# Heavy and Light Chain Replacements Against a Restriction Endonuclease

The target is a restriction endonuclease from unclassified Eubacteriales.

Target sequence: MDGREFERFCAMLLQKNGFTKVQLTQASGDQGVDILAEKGGVQYAIQCKCYSSDLGNTPVQEVNAGRMIYGRHVGVVMTNRYFTRGAKEAAAQTNVLLWDRDTMKDFMRNI

Starting antibody, heavy and light variable domains: VH: QVQLVQSEAEVKKPGSSVKVSCKASGGSSIIYAQSWVRQAPGQGLEWMGGIFLLLEKINYAQKFQGRVTITADKSTSTAYMELSSLRSEDTAVYYCARTDFSFEGGEIILKFYWGQGTLVTVSS VL: DIQMTQSPSSLSASVGDRVTITCRASQSINSLLNWYQQKPGKAPKLLIYAASNLDSGVPSRFSGSGSGTDFTLTISSLQPEDFATYYCQQLRALRWTFGQGTKVEIK

The predicted pose of the binder on its target:
Amino acid sequence: MDGREFERFCAMLLQKNGFTKVQLTQASGDQGVDILAEKGGVQYAIQCKCYSSDLGNTPVQEVNAGRMIYGRHVGVVMTNRYFTRGAKEAAAQTNVLLWDRDTMKDFMRNI
Amino acid sequence: QVQLVQSEAEVKKPGSSVKVSCKASGGSSIIYAQSWVRQAPGQGLEWMGGIFLLLEKINYAQKFQGRVTITADKSTSTAYMELSSLRSEDTAVYYCARTDFSFEGGEIILKFYWGQGTLVTVSS
Amino acid sequence: DIQMTQSPSSLSASVGDRVTITCRASQSINSLLNWYQQKPGKAPKLLIYAASNLDSGVPSRFSGSGSGTDFTLTISSLQPEDFATYYCQQLRALRWTFGQGTKVEIK
Repeated sequence: MDGREFERFCAMLLQKNGFTKVQLTQASGDQGVDILAEKGGVQYAIQCKCYSSDLGNTPVQEVNAGRMIYGRHVGVVMTNRYFTRGAKEAAAQTNVLLWDRDTMKDFMRNI
Repeated sequence: QVQLVQSEAEVKKPGSSVKVSCKASGGSSIIYAQSWVRQAPGQGLEWMGGIFLLLEKINYAQKFQGRVTITADKSTSTAYMELSSLRSEDTAVYYCARTDFSFEGGEIILKFYWGQGTLVTVSS
Repeated sequence: DIQMTQSPSSLSASVGDRVTITCRASQSINSLLNWYQQKPGKAPKLLIYAASNLDSGVPSRFSGSGSGTDFTLTISSLQPEDFATYYCQQLRALRWTFGQGTKVEIK
């Protein structure tokens, strides 16, 4: 797995989609947050997952804890895959957005 | 260093289809696109379309929309371009090209590296 | 789509000459422009990426400049192996379009 390459790619996608103050955190999985960013006054804490299968609820719980530590308004799990129903239910109970493969394709429309 | 090896030249009749393959070896990046570019005899380079492999996102040039199909087989590291309803003006060399995405100093760095080309001749 | 217009379409030059080829984009492409050299029967070869950066192994007599809409490829002292056709390509937005090419011939 080349998680750092994927994280850098996600950071670039955010920059090209109007996000500002885009920062990669340390590679050691800094509190379940890989990227910090802002858009429209909203502060984001983002976890990036490059997997071969769909994501369950664990990344949602991790990024929600991490966003609170980083003092951010919204958590995000961003992935090249899709989310299970359990992940979607967990995100609905928190300030966590789920950006799946289709969301990433939309971010890529002009790059 | 990635190497791109394409299938051999083909001769086709008008109205038929052709499917050109492009096998990649030696690359380690997961963030790349594979494009198809053609060149008719004595003419310039024409981008036909490409696939961004990680997300399987496909884009076609408007001129070829509806006639070209781009696919990839991750298990064999092989991409394919199929062009249907061939006409004599489709006679060309068809190149595959790999575009690695790299990001330095906040800038996108995009480089095109090319296969050897596949001549497709359409004649009656 | 972003249109790329090269000029001239062809030129004749002697060994040792300074050669300049221009490429104009129909809208800003920042610095996301590549230059290629192509010899007959061969695939194109990358020379310059991101408007001004030489690819590995490209001789220093090649240089690229420009940003926005206007770009230039310069060969400072033309060599016999430089007689070829040169193409620009924008990579700012899909669909990644090419200029029509500039053929550099021996005078």

Everything below, structures and binding effects alike, is computed by a structure prediction model; nothing has been measured in a laboratory. Residues are numbered sequentially along each chain.

1. Q: Heavy Tyr32, in CDR-H1, has no steady contact with the target in the starting design, which is the first parent sequence. What does Tyr32 to Met do?

A: It is predicted to diminish binding greatly, so the parent sequence stays. The contacts do not explain this: Tyr32 touches nothing on the target steadily, and with Met32 the model settles on no reliable placement to compare. Having no contact evidently does not make a position free to change.

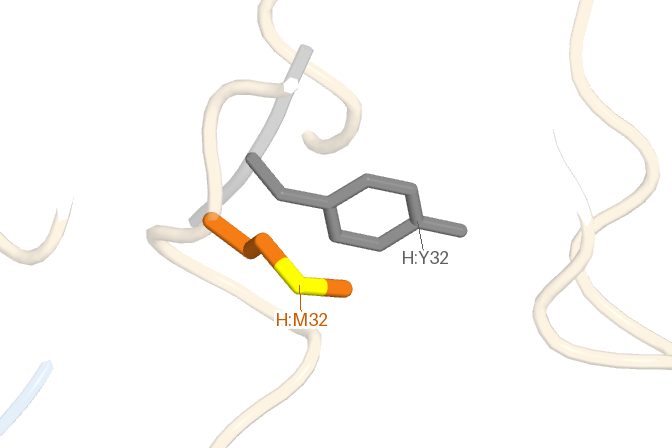
Heavy Tyr32 to Met, old side chain gray and new one orange, with no target residue (blue in these views) close enough to be drawn. Only one of the repeated predictions is pictured each time, with dashes for its possible hydrogen bonds; the description keeps to bonds found in a majority of the models.

2. Q: Heavy Phe101, in CDR-H3, also lacks a steady target contact. What follows from Phe101 to Tyr?

A: Predicted affinity increases greatly, and the Tyr101 design becomes the parent sequence. The new side chain packs against target Met108 and Ile111. Elsewhere, the heavy Lys57 side chain gains a hydrogen bond to the backbone of target Arg109, and light Leu94 gains a backbone-to-backbone one with target Asn110. The heavy Leu54 backbone loses its hydrogen bond to target Arg101. Tyrosine is phenylalanine plus a hydroxyl, so the ring can still pack on greasy residues; the gain probably reflects the contacts won across this end of the target.

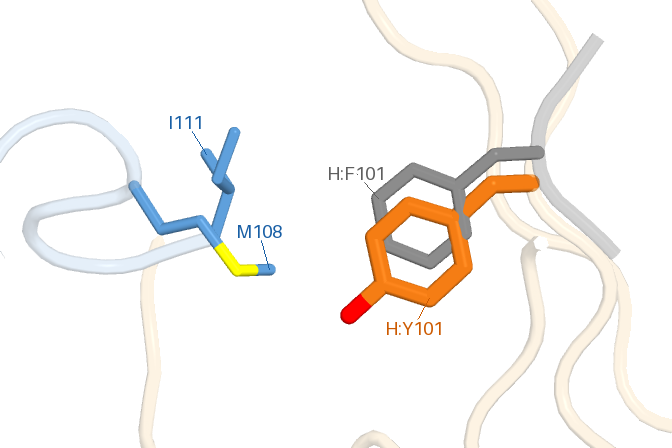
Heavy Phe101 to Tyr, with target Met108 and Ile111.

3. Q: Three heavy replacements come together: Ile30 to Ser in CDR-H1, Lys57 to Leu in CDR-H2 and Tyr101 to Phe in CDR-H3. Do they help?

A: No, the set is predicted to diminish binding, and the parent sequence is kept. Ser30 still packs on target Met1, keeps the backbone hydrogen bond to target Glu5 and adds another to that residue. Phe101 still packs on target Met108 and Ile111, and reaches Phe9 too. Leu57, however, keeps only its packing on target Lys105, losing Met108 and the hydrogen bond to the Arg109 backbone. Light Leu94 loses its bond with target Asn110, while light Arg92 gains one to the backbone of target Ile111. Leucine has no polar group to replace lysine's hydrogen bond, which may contribute, but the three effects cannot be separated.

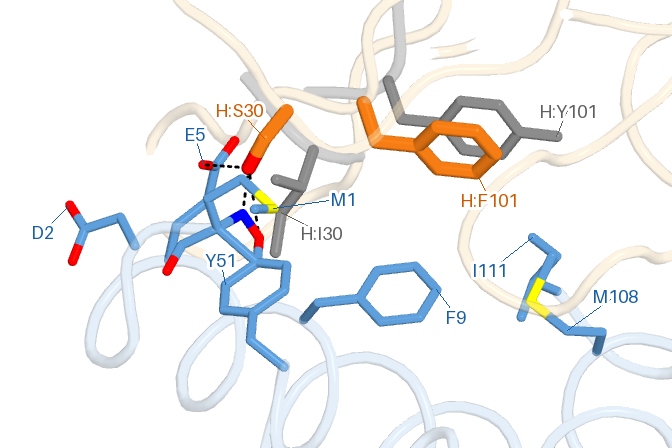
Heavy Ile30 to Ser and Tyr101 to Phe, with target Met1, Asp2, Glu5, Phe9, Tyr51, Met108 and Ile111.

4. Q: In heavy CDR-H2, Phe52 packs on target Phe9 and Met108, and Leu54 on target Phe6 and Asn80. What happens with Phe52 to Tyr and Leu54 to Phe together?

A: Predicted affinity decreases greatly, and the parent sequence is unchanged. The model finds no dependable pose for the variant, so its contacts cannot be read. One plausible reason is that the pair puts a polar hydroxyl and a bulkier ring where two greasy side chains already fit, though neither replacement can be blamed alone.

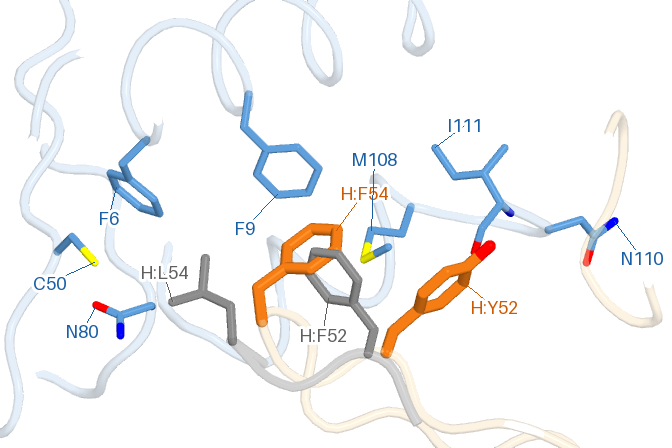
Heavy Leu54 to Phe and Phe52 to Tyr, laid onto the earlier design's pose, with target Phe6, Phe9, Cys50, Asn80, Met108, Asn110 and Ile111.

5. Q: Light Leu94, in CDR-L3, packs on target Asn110 and Ile111 and shares a backbone-to-backbone hydrogen bond with Asn110. Is Leu94 to Ile a harmless swap?

A: Not by this model: it is predicted to diminish binding, and Leu94 stays in the parent sequence. Ile94 makes only faint contact with target Arg109, Asn110 and Ile111, the hydrogen bond with Asn110 goes, and heavy Lys57 loses its own to the Arg109 backbone. The two side chains are equally greasy and equal in size, so the difference presumably lies in shape.

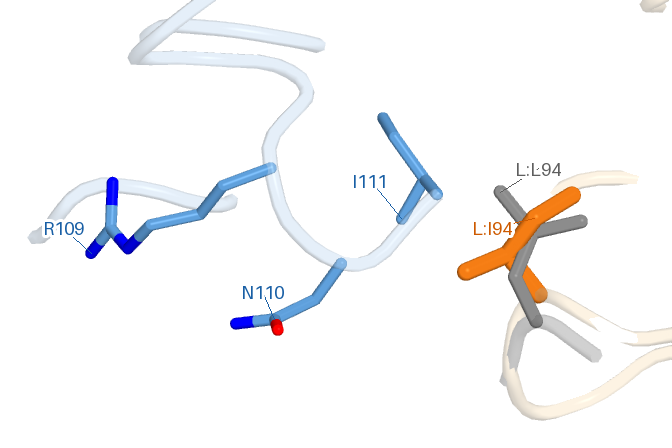
Light Leu94 to Ile, with target Arg109, Asn110 and Ile111.

6. Q: Three heavy replacements arrive at once: Lys57 to Asn in CDR-H2, with Phe103 to Leu and Gly106 to Phe in CDR-H3. What is the combined effect?

A: The set is predicted to boost binding, and it enters the parent sequence. Phe106 packs on target Ala11, Met12, Gln15 and Val22, where Gly106 had only a backbone hydrogen bond to target Lys16. Leu103 keeps Met12 and adds target Arg8. Asn57 still packs on Lys105 but loses Met108 and the hydrogen bond to the Arg109 backbone. Heavy Leu54 and Tyr101 now pack on target Phe9, while Leu55 leaves Met108 and Ile108 leaves Met12 and Ile111. Glycine has no side chain to bury, so the large new ring is a likely contributor, though the trial does not isolate it.

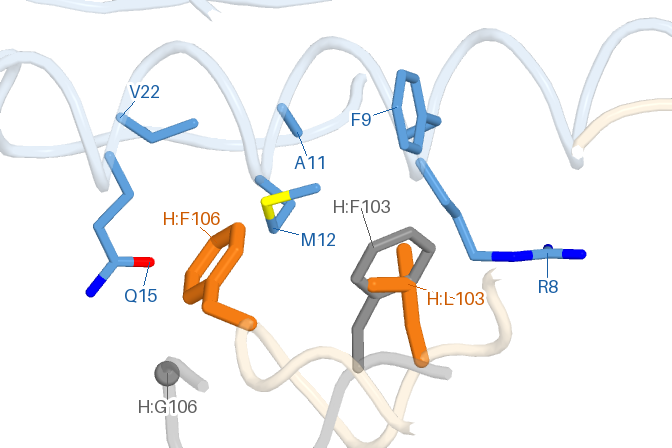
Heavy Gly106 to Phe and Phe103 to Leu, with target Arg8, Phe9, Ala11, Met12, Gln15 and Val22.

7. Q: Heavy Phe52 and Leu54 change again, this time with Phe52 to Leu and Leu54 to Ser. Do smaller side chains suit CDR-H2?

A: Binding is predicted to diminish greatly, and the parent sequence stands. Phe52 had packed on target Phe9 and Met108, and Leu54 on target Phe6, Phe9 and Asn80; the variant has no trustworthy pose to set beside them. Both replacements give up greasy surface, which probably hurts, but their shares are unknown.

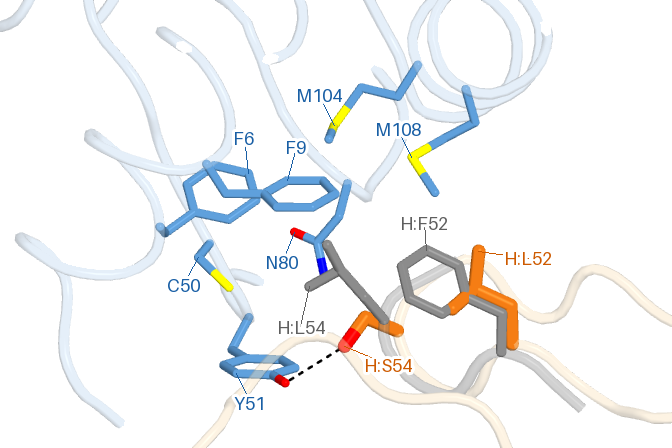
Heavy Leu54 to Ser and Phe52 to Leu, with target Phe6, Phe9, Cys50, Tyr51, Asn80, Met104 and Met108.

8. Q: Heavy Ser29, in CDR-H1, hydrogen-bonds to target Glu5. What becomes of the design with Ser29 to Pro and, in CDR-H2, Leu54 to Trp?

A: Predicted affinity drops greatly, so neither replacement is kept. Again no placement is reliable enough to show new contacts. Proline's side chain cannot hydrogen-bond to Glu5 as serine's can, and tryptophan is much larger than leucine; either could matter, and the trial cannot say which.

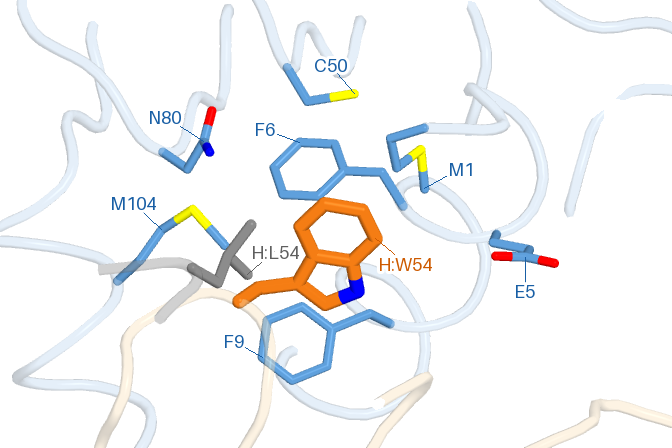
Heavy Leu54 to Trp, with target Met1, Glu5, Phe6, Phe9, Cys50, Asn80 and Met104.

9. Q: Heavy Ile31, in CDR-H1, packs on target Glu5 and Phe9. Heavy Leu55, in CDR-H2, packs on target Asn80, Arg101, Met104 and Lys105, with a backbone hydrogen bond to Arg101. How do Ile31 to Lys and Leu55 to Phe fare together?

A: Poorly: they are predicted to diminish binding by a large margin, and the parent sequence remains. No confident arrangement emerges for either new side chain. Lysine's charge could in principle attract Glu5, but it sits badly beside greasy Phe9, which may be part of the problem.

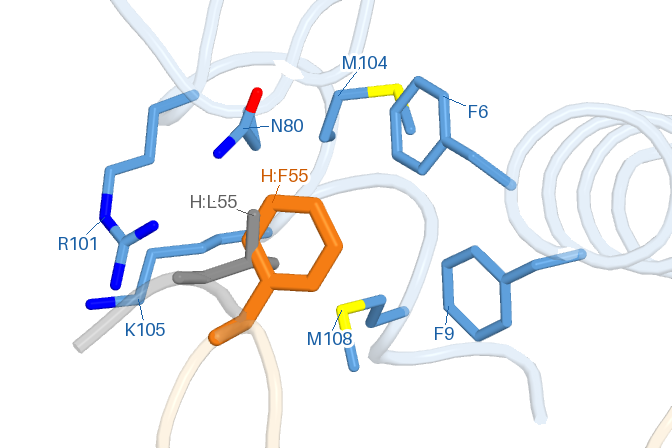
Heavy Leu55 to Phe, with target Phe6, Phe9, Asn80, Arg101, Met104, Lys105 and Met108.

10. Q: Heavy Tyr101 now packs on target Phe9. Can a greasy side chain without a ring replace it, as in Tyr101 to Ile?

A: Predicted affinity decreases, and Tyr101 is retained. Ile101 only grazes Phe9, and although heavy Ile108 regains packing on target Met12 and Ile111, that does not make up for it. Isoleucine is smaller and not aromatic, so it likely covers Phe9 less well.

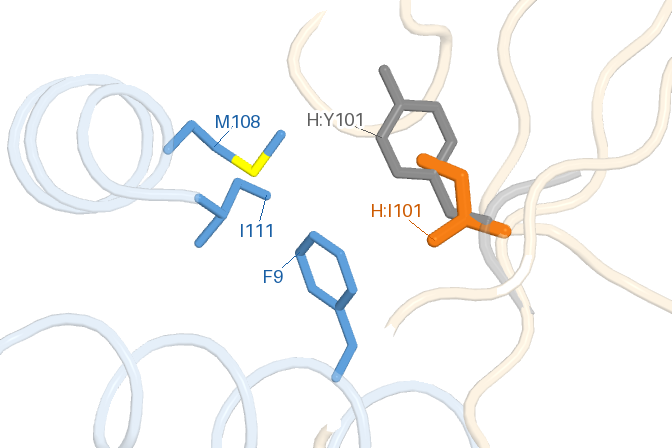
Heavy Tyr101 to Ile, with target Phe9, Met108 and Ile111.

11. Q: What if the ring is kept, with heavy Tyr101 to Phe, while heavy Ser29 becomes Pro?

A: The pair is predicted to diminish binding greatly, leaving the parent sequence as it was. Phe101 still packs on target Phe9, but Pro29 has no steady target contact, so the hydrogen bond to Glu5 is gone. That loss is the visible change and perhaps the larger cause, though the missing tyrosine hydroxyl may also count.

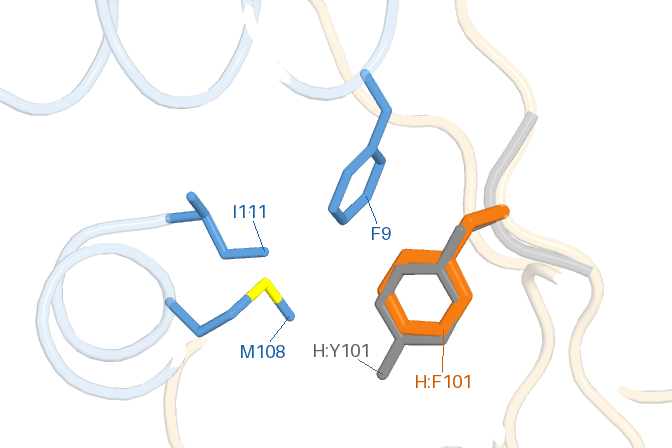
Heavy Tyr101 to Phe, with target Phe9, Met108 and Ile111.

12. Q: Three heavy replacements are combined: Ser29 to Leu and Ile30 to Leu in CDR-H1, and Tyr101 to Asp in CDR-H3. What is the result?

A: A large predicted loss of affinity, and the parent sequence carries on. Before the change, Ser29 hydrogen-bonds to target Glu5, Ile30 lightly touches Glu5 and Cys50, and Tyr101 packs on Phe9. Afterwards no pose is dependable. Aspartate puts a negative charge where an aromatic ring met a greasy one, a probable handicap, but the set does not separate its members.

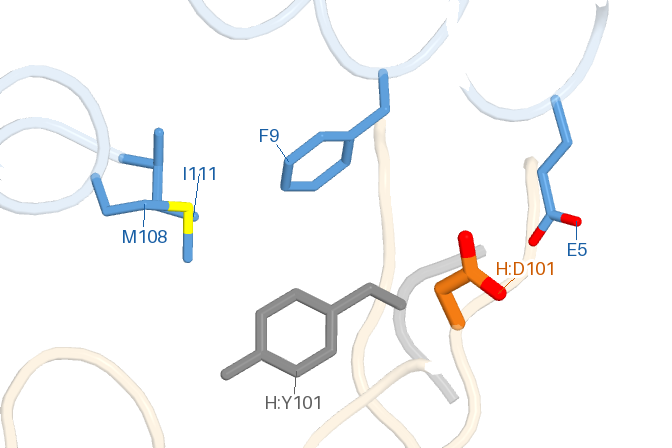
Heavy Tyr101 to Asp, laid onto the earlier design's pose, with target Glu5, Phe9, Met108 and Ile111.

13. Q: Heavy Asn57 packs on target Lys105, and the light Arg92 side chain, in CDR-L3, hydrogen-bonds to the backbone of target Ile111. What do Asn57 to Glu and Arg92 to Lys do?

A: Together they are predicted to boost binding, and both join the parent sequence. Glu57 still packs on Lys105, while Lys92 only brushes Ile111 and loses the hydrogen bond. The gain may come from glutamate's negative charge beside a positive lysine, which would outweigh the light chain's loss, but the two are not tested apart.

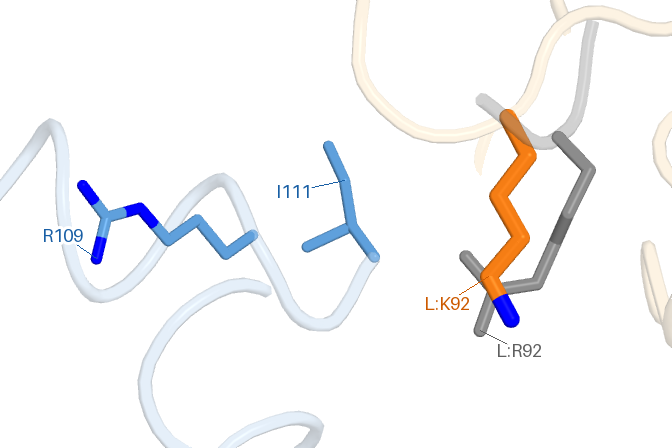
Light Arg92 to Lys, with target Arg109 and Ile111.

14. Q: Heavy Ser29 to Leu is joined by two CDR-H3 replacements, Leu103 to Val and Phe106 to Pro. How does this set perform?

A: Binding is predicted to diminish greatly, and the parent sequence is untouched. Leu29 makes no steady contact, so the bond to target Glu5 is lost. Val103 keeps target Met12 but not Arg8. Pro106 lightly touches Met12 and Lys16, where Phe106 packed on Ala11, Met12, Gln15 and Val22. Heavy Ile108 gains packing on Met12. The smaller side chains probably cover less of the target, though Leu29 shares the blame.

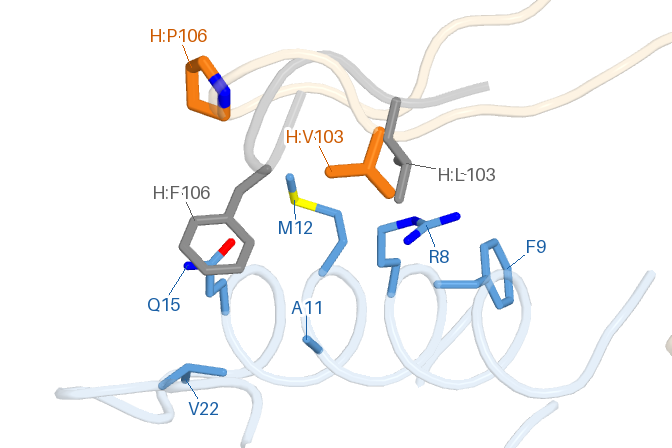
Heavy Phe106 to Pro and Leu103 to Val, with target Arg8, Phe9, Ala11, Met12, Gln15 and Val22.

15. Q: Heavy Ile108, in CDR-H3, lightly touches target Phe9, Met12 and Ile111. Does Ile108 to Leu matter?

A: Predicted affinity is essentially unchanged, and the parent sequence keeps Ile108. Leu108 packs on Ile111 but no longer touches the other two. Two greasy side chains of equal size seem interchangeable here.

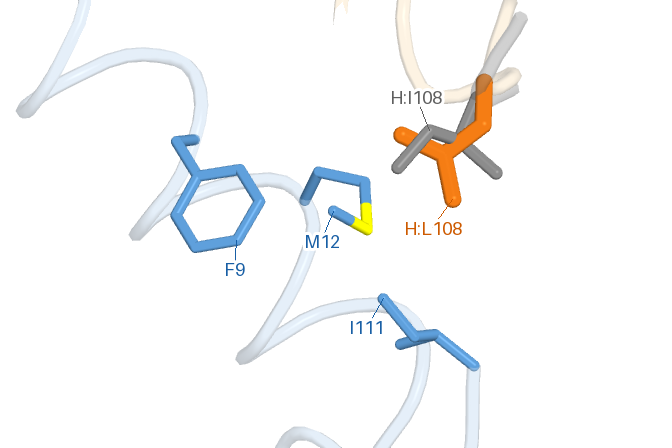
Heavy Ile108 to Leu, with target Phe9, Met12 and Ile111.

The best design overall is the parent sequence set in trial 13, carrying heavy Glu57, Tyr101, Leu103 and Phe106 and light Lys92. It is predicted to bind far better than the starting antibody.

Best design, heavy and light variable domains: VH: QVQLVQSEAEVKKPGSSVKVSCKASGGSSIIYAQSWVRQAPGQGLEWMGGIFLLLEEINYAQKFQGRVTITADKSTSTAYMELSSLRSEDTAVYYCARTDYSLEGFEIILKFYWGQGTLVTVSS VL: DIQMTQSPSSLSASVGDRVTITCRASQSINSLLNWYQQKPGKAPKLLIYAASNLDSGVPSRFSGSGSGTDFTLTISSLQPEDFATYYCQQLKALRWTFGQGTKVEIK

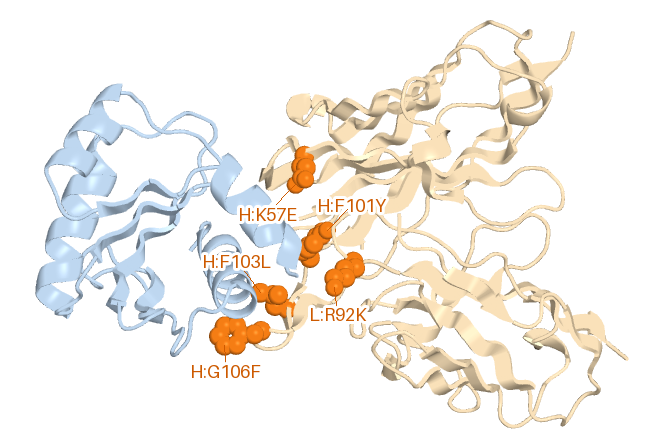
The whole final complex, target pale blue and binder pale orange, with the side chains that differ from the start as orange spheres.

What does this target want from a binder? The predictions favor greasy side chains over its patch of Phe6, Phe9, Met12 and Met108. Heavy Phe52, Leu54 and Leu55 serve it from CDR-H2, and every set that alters them is predicted to lose heavily, though none was changed alone. Heavy 101 is the best-tested position: tyrosine gains greatly over phenylalanine and beats isoleucine in single replacements, so an aromatic ring with a hydroxyl is favored. Heavy 106 appears to want a large aromatic and heavy 103 a leucine, both judged only in sets.

Polar partners matter at the edges. Heavy Ser29 hydrogen-bonds to target Glu5, and all four sets that put proline or leucine there fall far, so a small polar residue looks safest. Near target Lys105, heavy 57 seems to suit glutamate, while heavy Glu56 and Glu107 form salt bridges with target Arg101 and Lys16. On the light chain, Leu94 is preferred to isoleucine.

The predictions advise against trimming or enlarging the CDR-H2 side chains, removing the polar group at heavy 29, and assuming that a residue without contacts, such as heavy Tyr32, can be replaced freely.